# Nanobody design against a Sphingomonas winged helix-turn-helix transcriptional regulator

The target was a winged helix-turn-helix transcriptional regulator from Sphingomonas.

Target sequence: MILRDAALGIARFDDFRRSLGIAPNILTRRLAALVRDGLLQKRRYSERPPRDEYQLTAAGRDYIPVLQAIAAWGRTHHGEGKLSTLIDSETGRVVDPVVVDRATGRPLSEMALRYERAED

Starting nanobody, numbered sequentially along the chain: QVKLEESGGGLVQAGGSLRLSCAASGSVSRIQRMGWFRQAPGKEREFVADITLAYGYTYYADSVKGRFTIYRDNYKNTVYLQMNSLKPEDTAVYYCNAQDVLRGLDYWGQGTQVTVSS

Structure prediction before any mutation:
């Protein structure tokens, strides 16, 4: 997965291709889509010759925990044993992410919630 | 909260070799990439080489490809730059860089001088 690899420090086309094992034209198209969607941006890392890499944007970095929560949901409900395990690098513990309210830290599943229509 | 300490710079004759070291300390488990940039007097800082710590993938500027090798300690927060076949054009202050990709932060060392005499 491109965004997971980016979060682990992969940024160059050839490194994504090596890690993902996908055809170059498919990788080109997927990277372009992530740039168009504002999750990656091209950045110049060398001037001689000019070379660019794909870095996470602020939006891309904010999306990584969302992907981690989706993966945790998938492990729980579709637990096929092929999904990566999320580990805290400092403690070695397995991490099981949940979605919480930023202001209170409460899991959303424990809150009484309603939706309000957006005004134009 | 990550500190980088470079060492191994010095004066060497053209054709000689040096090995630079960069030791990271502090919140080092947050770092995904480490590498080297250099800056000669009156010039802009330029990329030299880097390595992804998890994957070990390396990348080199064309000007140093085949002469320089970047590698990491298997257990650690230390990256090395082996510089062979040094040329006067390699004379610069070499800076270590470390990236916390998930927080969008770059850390820089203070630099170590490499001088290649003819």

All structures and binding outcomes here are computed predictions, and none was tested by experiment.

## Round 1: Y59→V

With Y59→V in the binder's CDR2, predicted binding was stronger than for the starting design. The tyrosine had rested against R12 in a target loop and Y45 in a target strand, and valine kept both neighbors. A small branched side chain was evidently enough here and may have fitted more easily, although the unchanged partners do not explain the gain. This variant became the template, the best design so far and the basis for further changes.

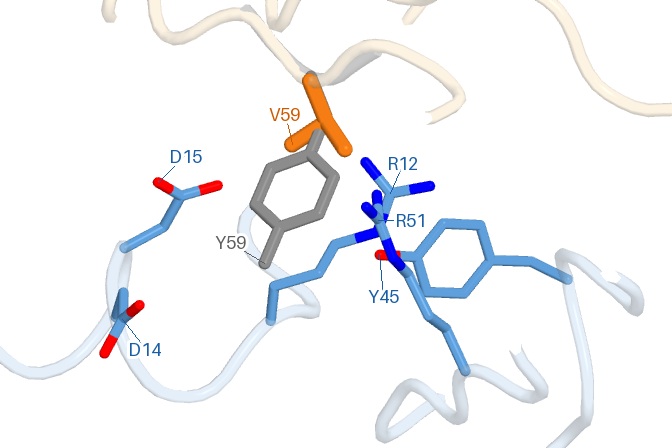
Y59→V beside target R12, D15 and Y45, with the old side chain in gray, the new one in orange and target residues in blue. Throughout, dashed lines are the polar contacts of just the one model drawn; a bond that most other predictions lack is treated as absent in the text.

## Round 2: S29→N/R33→Q

The CDR1 pair S29→N/R33→Q was predicted to bind far worse than the template, and the variant could not be placed reliably on the target. Binder S29 had touched target S89 and formed a backbone hydrogen bond with it. Binder R33 had made a salt bridge to target E53 while lying near the like-charged target R12. Neutral glutamine would relieve that repulsion but give up the bridge, possibly a poor trade. The effects of the two changes could not be separated.

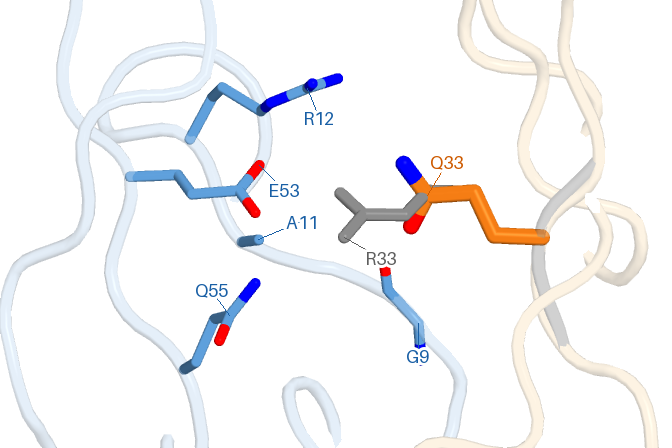
R33→Q near target R12 and E53, with the variant overlaid on the earlier design's pose.

## Round 3: V101→W/L102→V

In CDR3, V101→W/L102→V made predicted binding much weaker. Both binder residues had leaned on A7 in a target helix, and L102 also reached target I64. No dependable pose emerged for the variant. Enlarging one side chain while shortening its neighbor probably spoiled a close nonpolar fit, but this round could not apportion the loss.

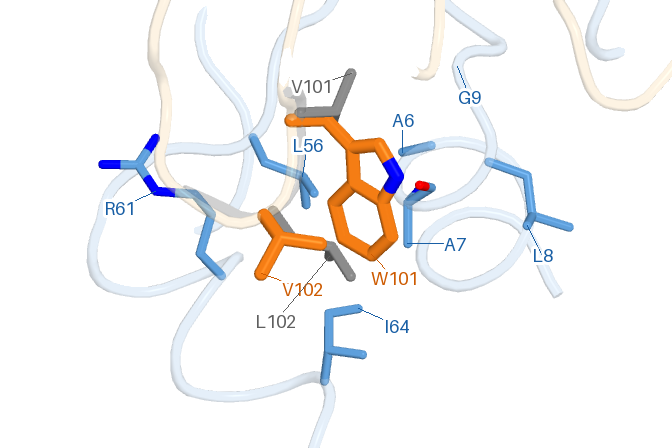
V101→W/L102→V near target A7 and I64, superimposed on the earlier design's pose.

## Round 4: R30→H/Y57→E

The variant R30→H/Y57→E was far inferior by the score, and its position on the target was uncertain. In the template, R30 of CDR1 formed a salt bridge with target E90, and Y57 of CDR2 lay against target I10, D15 and R18. Histidine is shorter than arginine and mostly neutral. Glutamate might pair with target R18, but it would remove the ring from I10 and bring negative charge near D15. Neither change was isolated, so the cause stayed open.

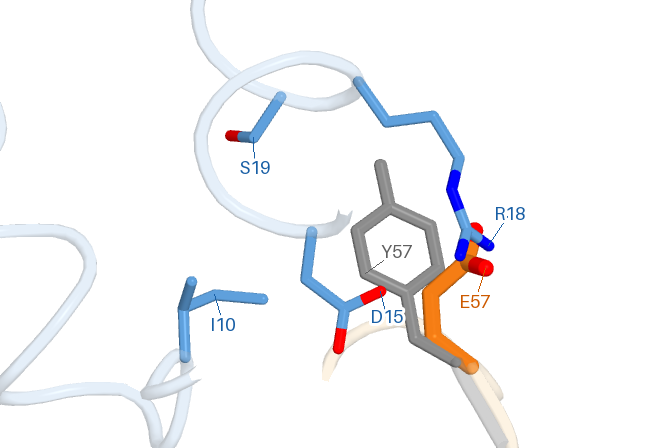
Y57→E among target I10, D15 and R18, shown on the earlier design's pose.

## Round 5: V101→W

On its own, V101→W was predicted to weaken binding sharply. The binder's valine had sat against target A7, whereas the tryptophan variant had no trustworthy pose. The likely reading is that a large indole did not fit a space suited to valine. This change alone was enough to produce a loss like that in round 3.

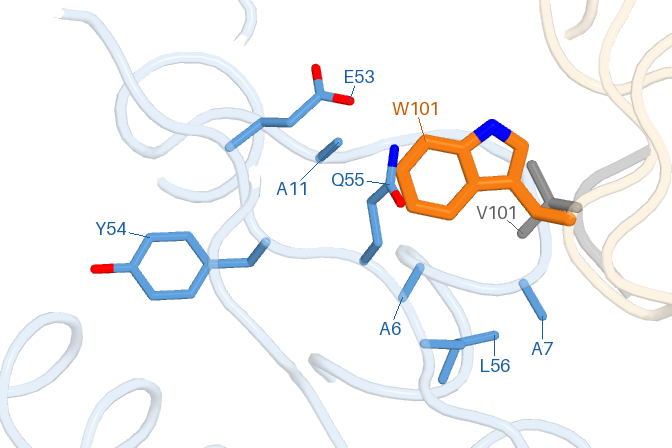
V101→W with target A6, A7, E53 and L56 around it.

## Round 6: Q32→D

Predicted binding was much weaker with Q32→D in CDR1. Glutamine had rested on L8 in a target helix, and the aspartate variant could not be positioned with any certainty. Aspartate is shorter and charged, so it may have lost reach while placing a group that needs water beside a nonpolar side chain.

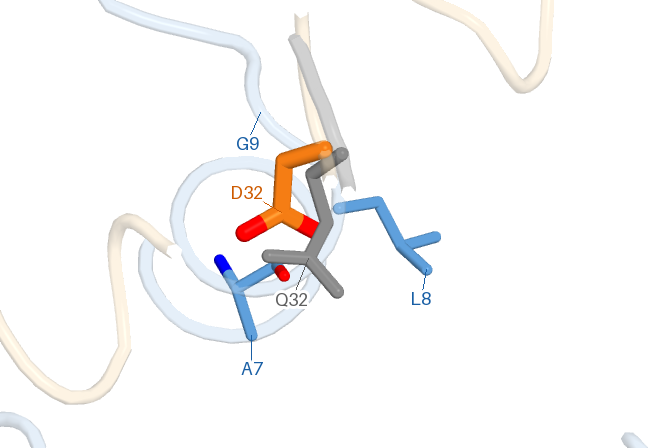
Q32→D near target A7, L8 and G9, with the variant laid over the earlier design's pose.

## Round 7: S29→W

The CDR1 change S29→W left the design far inferior by the score. Serine had nestled against S89 in a target loop, and no reliable complex was obtained with tryptophan. Because the original hydrogen bond involved backbone, loss of the serine hydroxyl was not necessarily the problem. Added bulk may have disturbed the close approach of the two loops, which would also fit the asparagine variant of round 2.

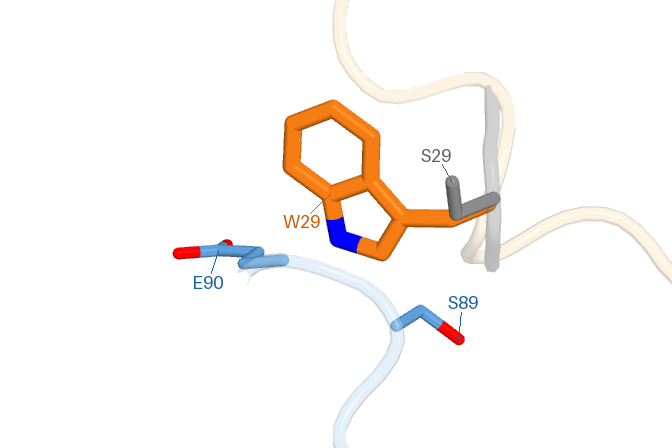
S29→W next to target S89 and E90.

## Round 8: L102→V

Taken alone, L102→V in CDR3 was predicted to bind far worse. Leucine had spanned target A7 and I64, while valine kept A7 and no longer reached I64. Both side chains are nonpolar, so the loss pointed to length and shape: leucine's extra carbon appeared to let it bridge the two helical residues. Each half of round 3 was therefore damaging by itself.

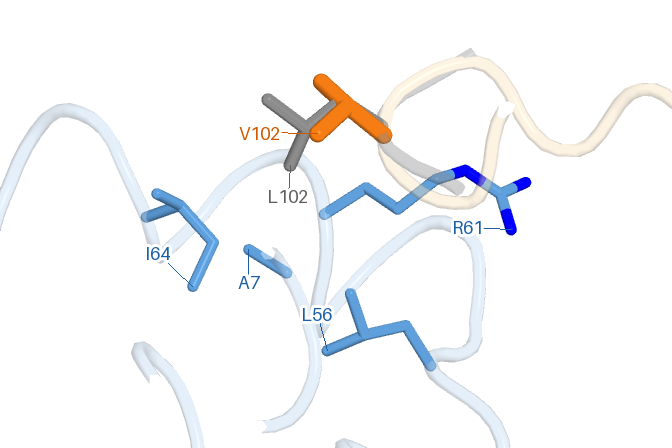
L102→V with target A7, L56, R61 and I64.

## Round 9: D50→Y/V59→Q

With D50→Y/V59→Q in CDR2, predicted binding was about the same as the template's. Binder D50 had formed a salt bridge with target R12, and tyrosine lay against that arginine instead. Binder Q59 kept the contact that valine had made with R12, left target Y45, and touched and hydrogen-bonded to target D15.

Elsewhere, binder F47 gained contact with target R12, as did binder A54 with target L8. Binder R30 lost its salt bridge to target E90, and binder D62 lost contact with target P49. The gains and losses seemed to cancel, and the template was retained.

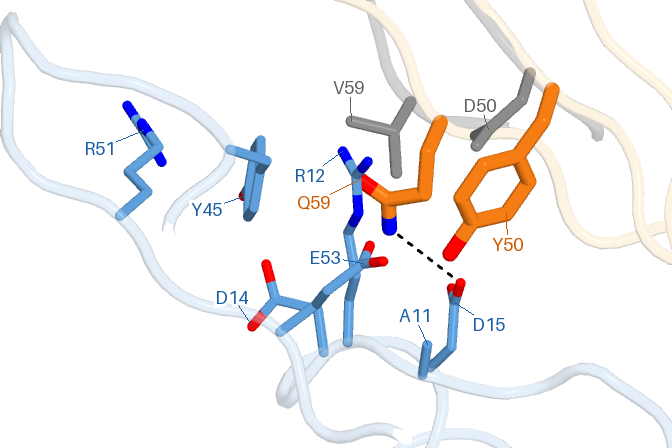
D50→Y/V59→Q around target R12, D15 and Y45.

## Round 10: D50→S

D50→S was predicted to weaken binding greatly. It removed the CDR2 carboxylate that had paired with target R12, and the resulting pose was unreliable. Since round 9 had given up the same salt bridge at no net cost, charge was probably not the whole story. Tyrosine, alongside Q59, could still cover the arginine, whereas serine offered neither an opposite charge nor a broad surface.

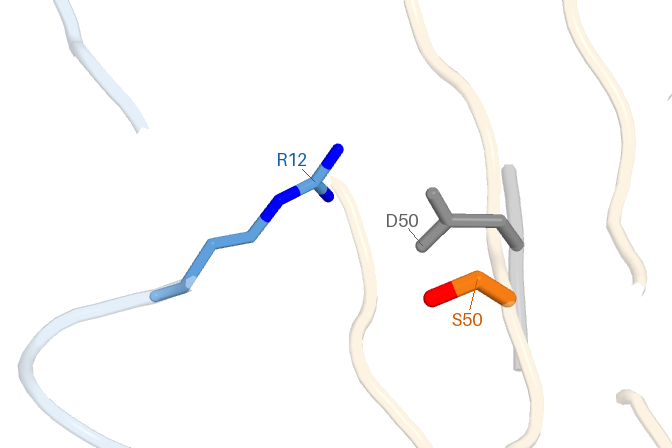
D50→S facing target R12.

## Round 11: V101→T

The CDR3 change V101→T gave much weaker predicted binding. Valine's nonpolar contact with target A7 was replaced by a hydrogen bond from threonine to the backbone of A7. The two side chains are nearly the same size, so the new bond apparently did not repay the cost of putting a hydroxyl where a methyl had been. Together with the tryptophan result, this suggested that the site needed both compactness and nonpolar character.

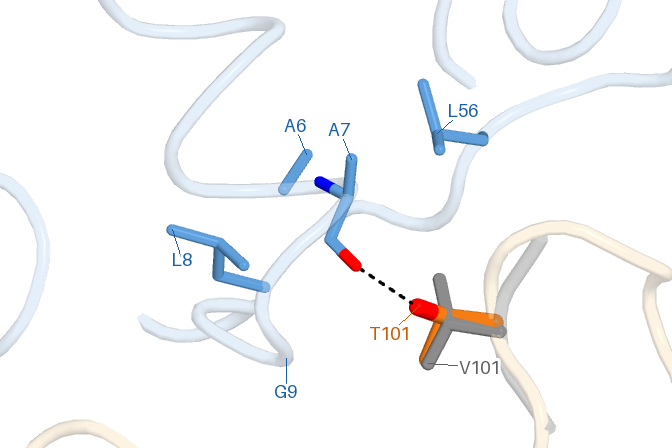
V101→T beside target A6, A7 and L8.

## Round 12: R33→Y

The design carrying R33→Y in CDR1 was predicted to bind much worse, and its placement on the target was unresolved. Tyrosine could not reproduce the arginine's salt bridge with E53 in a target strand. As with glutamine in round 2, any relief of repulsion from target R12 seemed insufficient, and here the loss could be assigned to position 33 alone.

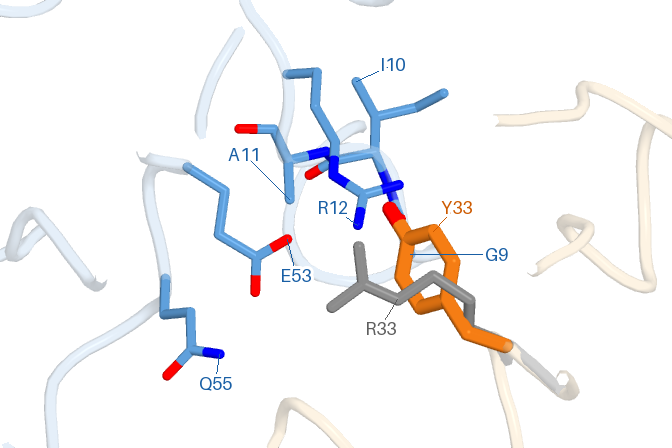
R33→Y near target R12, E53 and Q55, overlaid on the earlier design's pose.

## Round 13: L102→P

By the score, L102→P was far inferior to the template. The binder's leucine had joined target A7 and I64, and the proline variant had no credible pose. Like valine, proline lacks leucine's reach. It also restricts the backbone and removes an amide hydrogen, which may have reshaped CDR3.

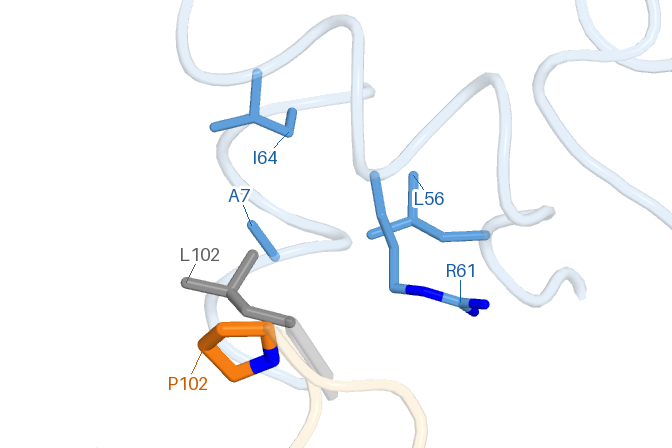
L102→P with target A7, R61 and I64 nearby.

## Round 14: Q32→K/R103→E

Predicted binding became much weaker with Q32→K/R103→E, and the variant's pose remained in doubt. Q32 of CDR1 had contacted target L8, while R103 of CDR3 had only grazed target R61. Glutamate might have been expected to attract that arginine, but no net benefit appeared. Lysine, like aspartate in round 6, put a charge beside target L8. That was a plausible cause, though the charge reversal at binder position 103 could also have contributed.

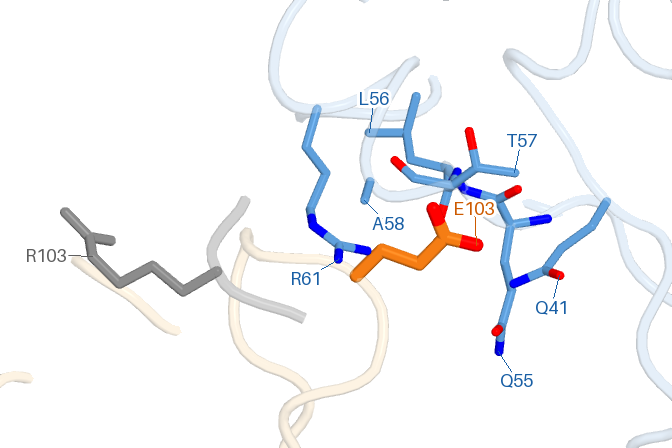
R103→E near target T57, A58 and R61, placed on the earlier design's pose.

## Round 15: T52→V/Y55→F

The CDR2 pair T52→V/Y55→F was predicted to strengthen binding. Binder T52 had touched target I10, and valine settled against target G9 instead. Phenylalanine kept the tyrosine's contacts with target L8 and I10 but lost its hydrogen bond to target D5. Binder Q32 also gained contact with target G9, while the salt bridge from binder R30 to target E90 disappeared.

Each change removed a hydroxyl beside the target's largely nonpolar stretch from L8 to I10, which may have made that surface easier to bury. Neither could be credited alone. Both were carried forward in the new template.

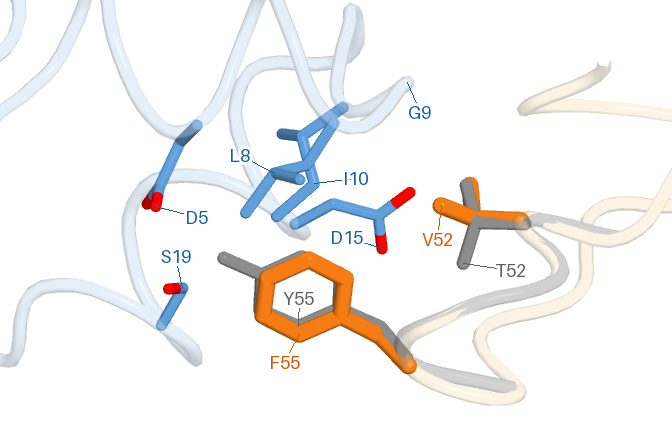
T52→V/Y55→F beside target D5, L8, G9 and I10.

## Round 16: R30→L/R33→L

Against the new template, R30→L/R33→L in CDR1 was predicted to bind far worse, with no reliable pose. Binder R30 had by then made only glancing contact with target E90, whereas binder R33 still formed its salt bridge with target E53, close to target R12. Losing that bridge was the likelier cause, in line with round 12, although the changes were not separated.

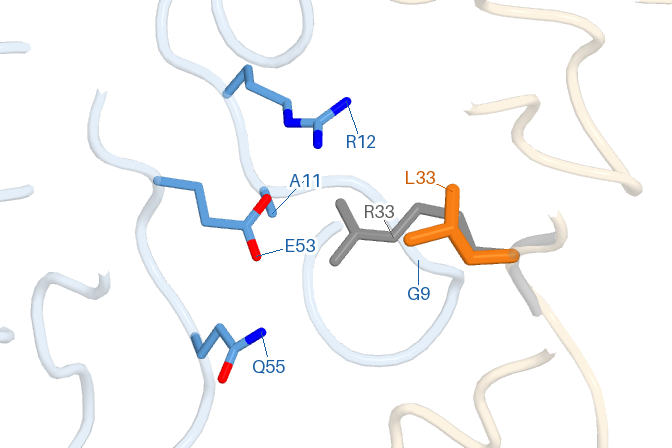
R33→L near target G9, R12 and E53, superimposed on the earlier design's pose.

## Round 17: V52→S

V52→S in CDR2 produced much weaker predicted binding. Valine had fitted against target G9, and the serine variant could not be located on the target with confidence. Glycine has no side chain, so its partner must supply the bulk for close contact. Threonine had been workable in earlier templates, which suggested that serine suffered from its small size and not simply from its hydroxyl.

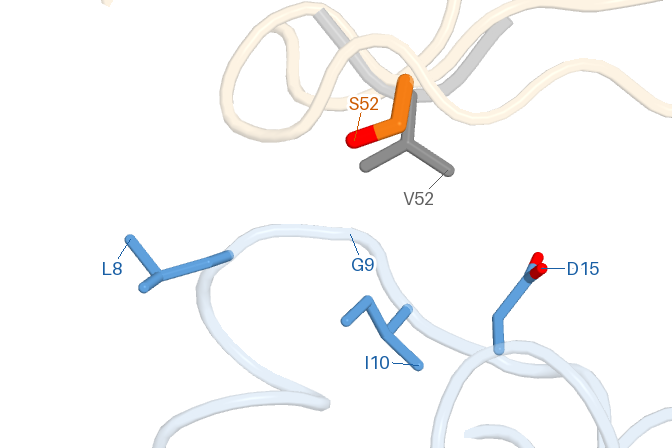
V52→S near target L8, G9 and I10, shown on the earlier design's pose.

## The final design

The best design overall came from round 15 and carried T52→V/Y55→F/Y59→V, all in CDR2. Its predicted binding was much stronger than that of the starting nanobody, and its interface was modelled with confidence.

Final sequence: QVKLEESGGGLVQAGGSLRLSCAASGSVSRIQRMGWFRQAPGKEREFVADIVLAFGYTVYADSVKGRFTIYRDNYKNTVYLQMNSLKPEDTAVYYCNAQDVLRGLDYWGQGTQVTVSS

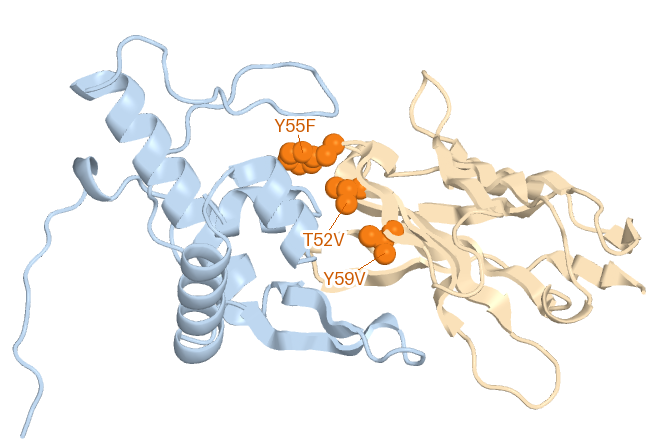
The whole final complex, with the target in pale blue, the binder in pale orange and side chains that differ from the start as orange spheres.

## What this target wants from a binder

The predictions favored closely fitted, mostly nonpolar side chains over target A7 to I10 and I64. Binder position 101 needed a compact nonpolar residue against A7, and position 102 needed leucine's reach to I64. Binder V52 and F55, introduced together, covered target L8, G9 and I10 with help from the neutral Q32. Binder Y57 spanned target I10, D15 and R18, though it was never changed alone.

Around target R12, Y45 and E53, the predictions favored arginine at binder position 33 to pair with E53, and valine over tyrosine at 59. Position 50 seemed to need a side chain that engaged R12, either aspartate or, in combination with Q59, tyrosine. The binder's framework contributed F47 against target Y45 and D62 paired with target R51, neither of them varied. A small serine at binder position 29 suited target S89.

The changes to avoid, by these predictions, were bulk at binder positions 29 and 101, a hydroxyl at 101, shorter residues at 102, serine at 50 or 52, charge at 32 and replacement of R33. The salt bridge to target E90 and the hydrogen bond to target D5 appeared dispensable, since the best design had neither.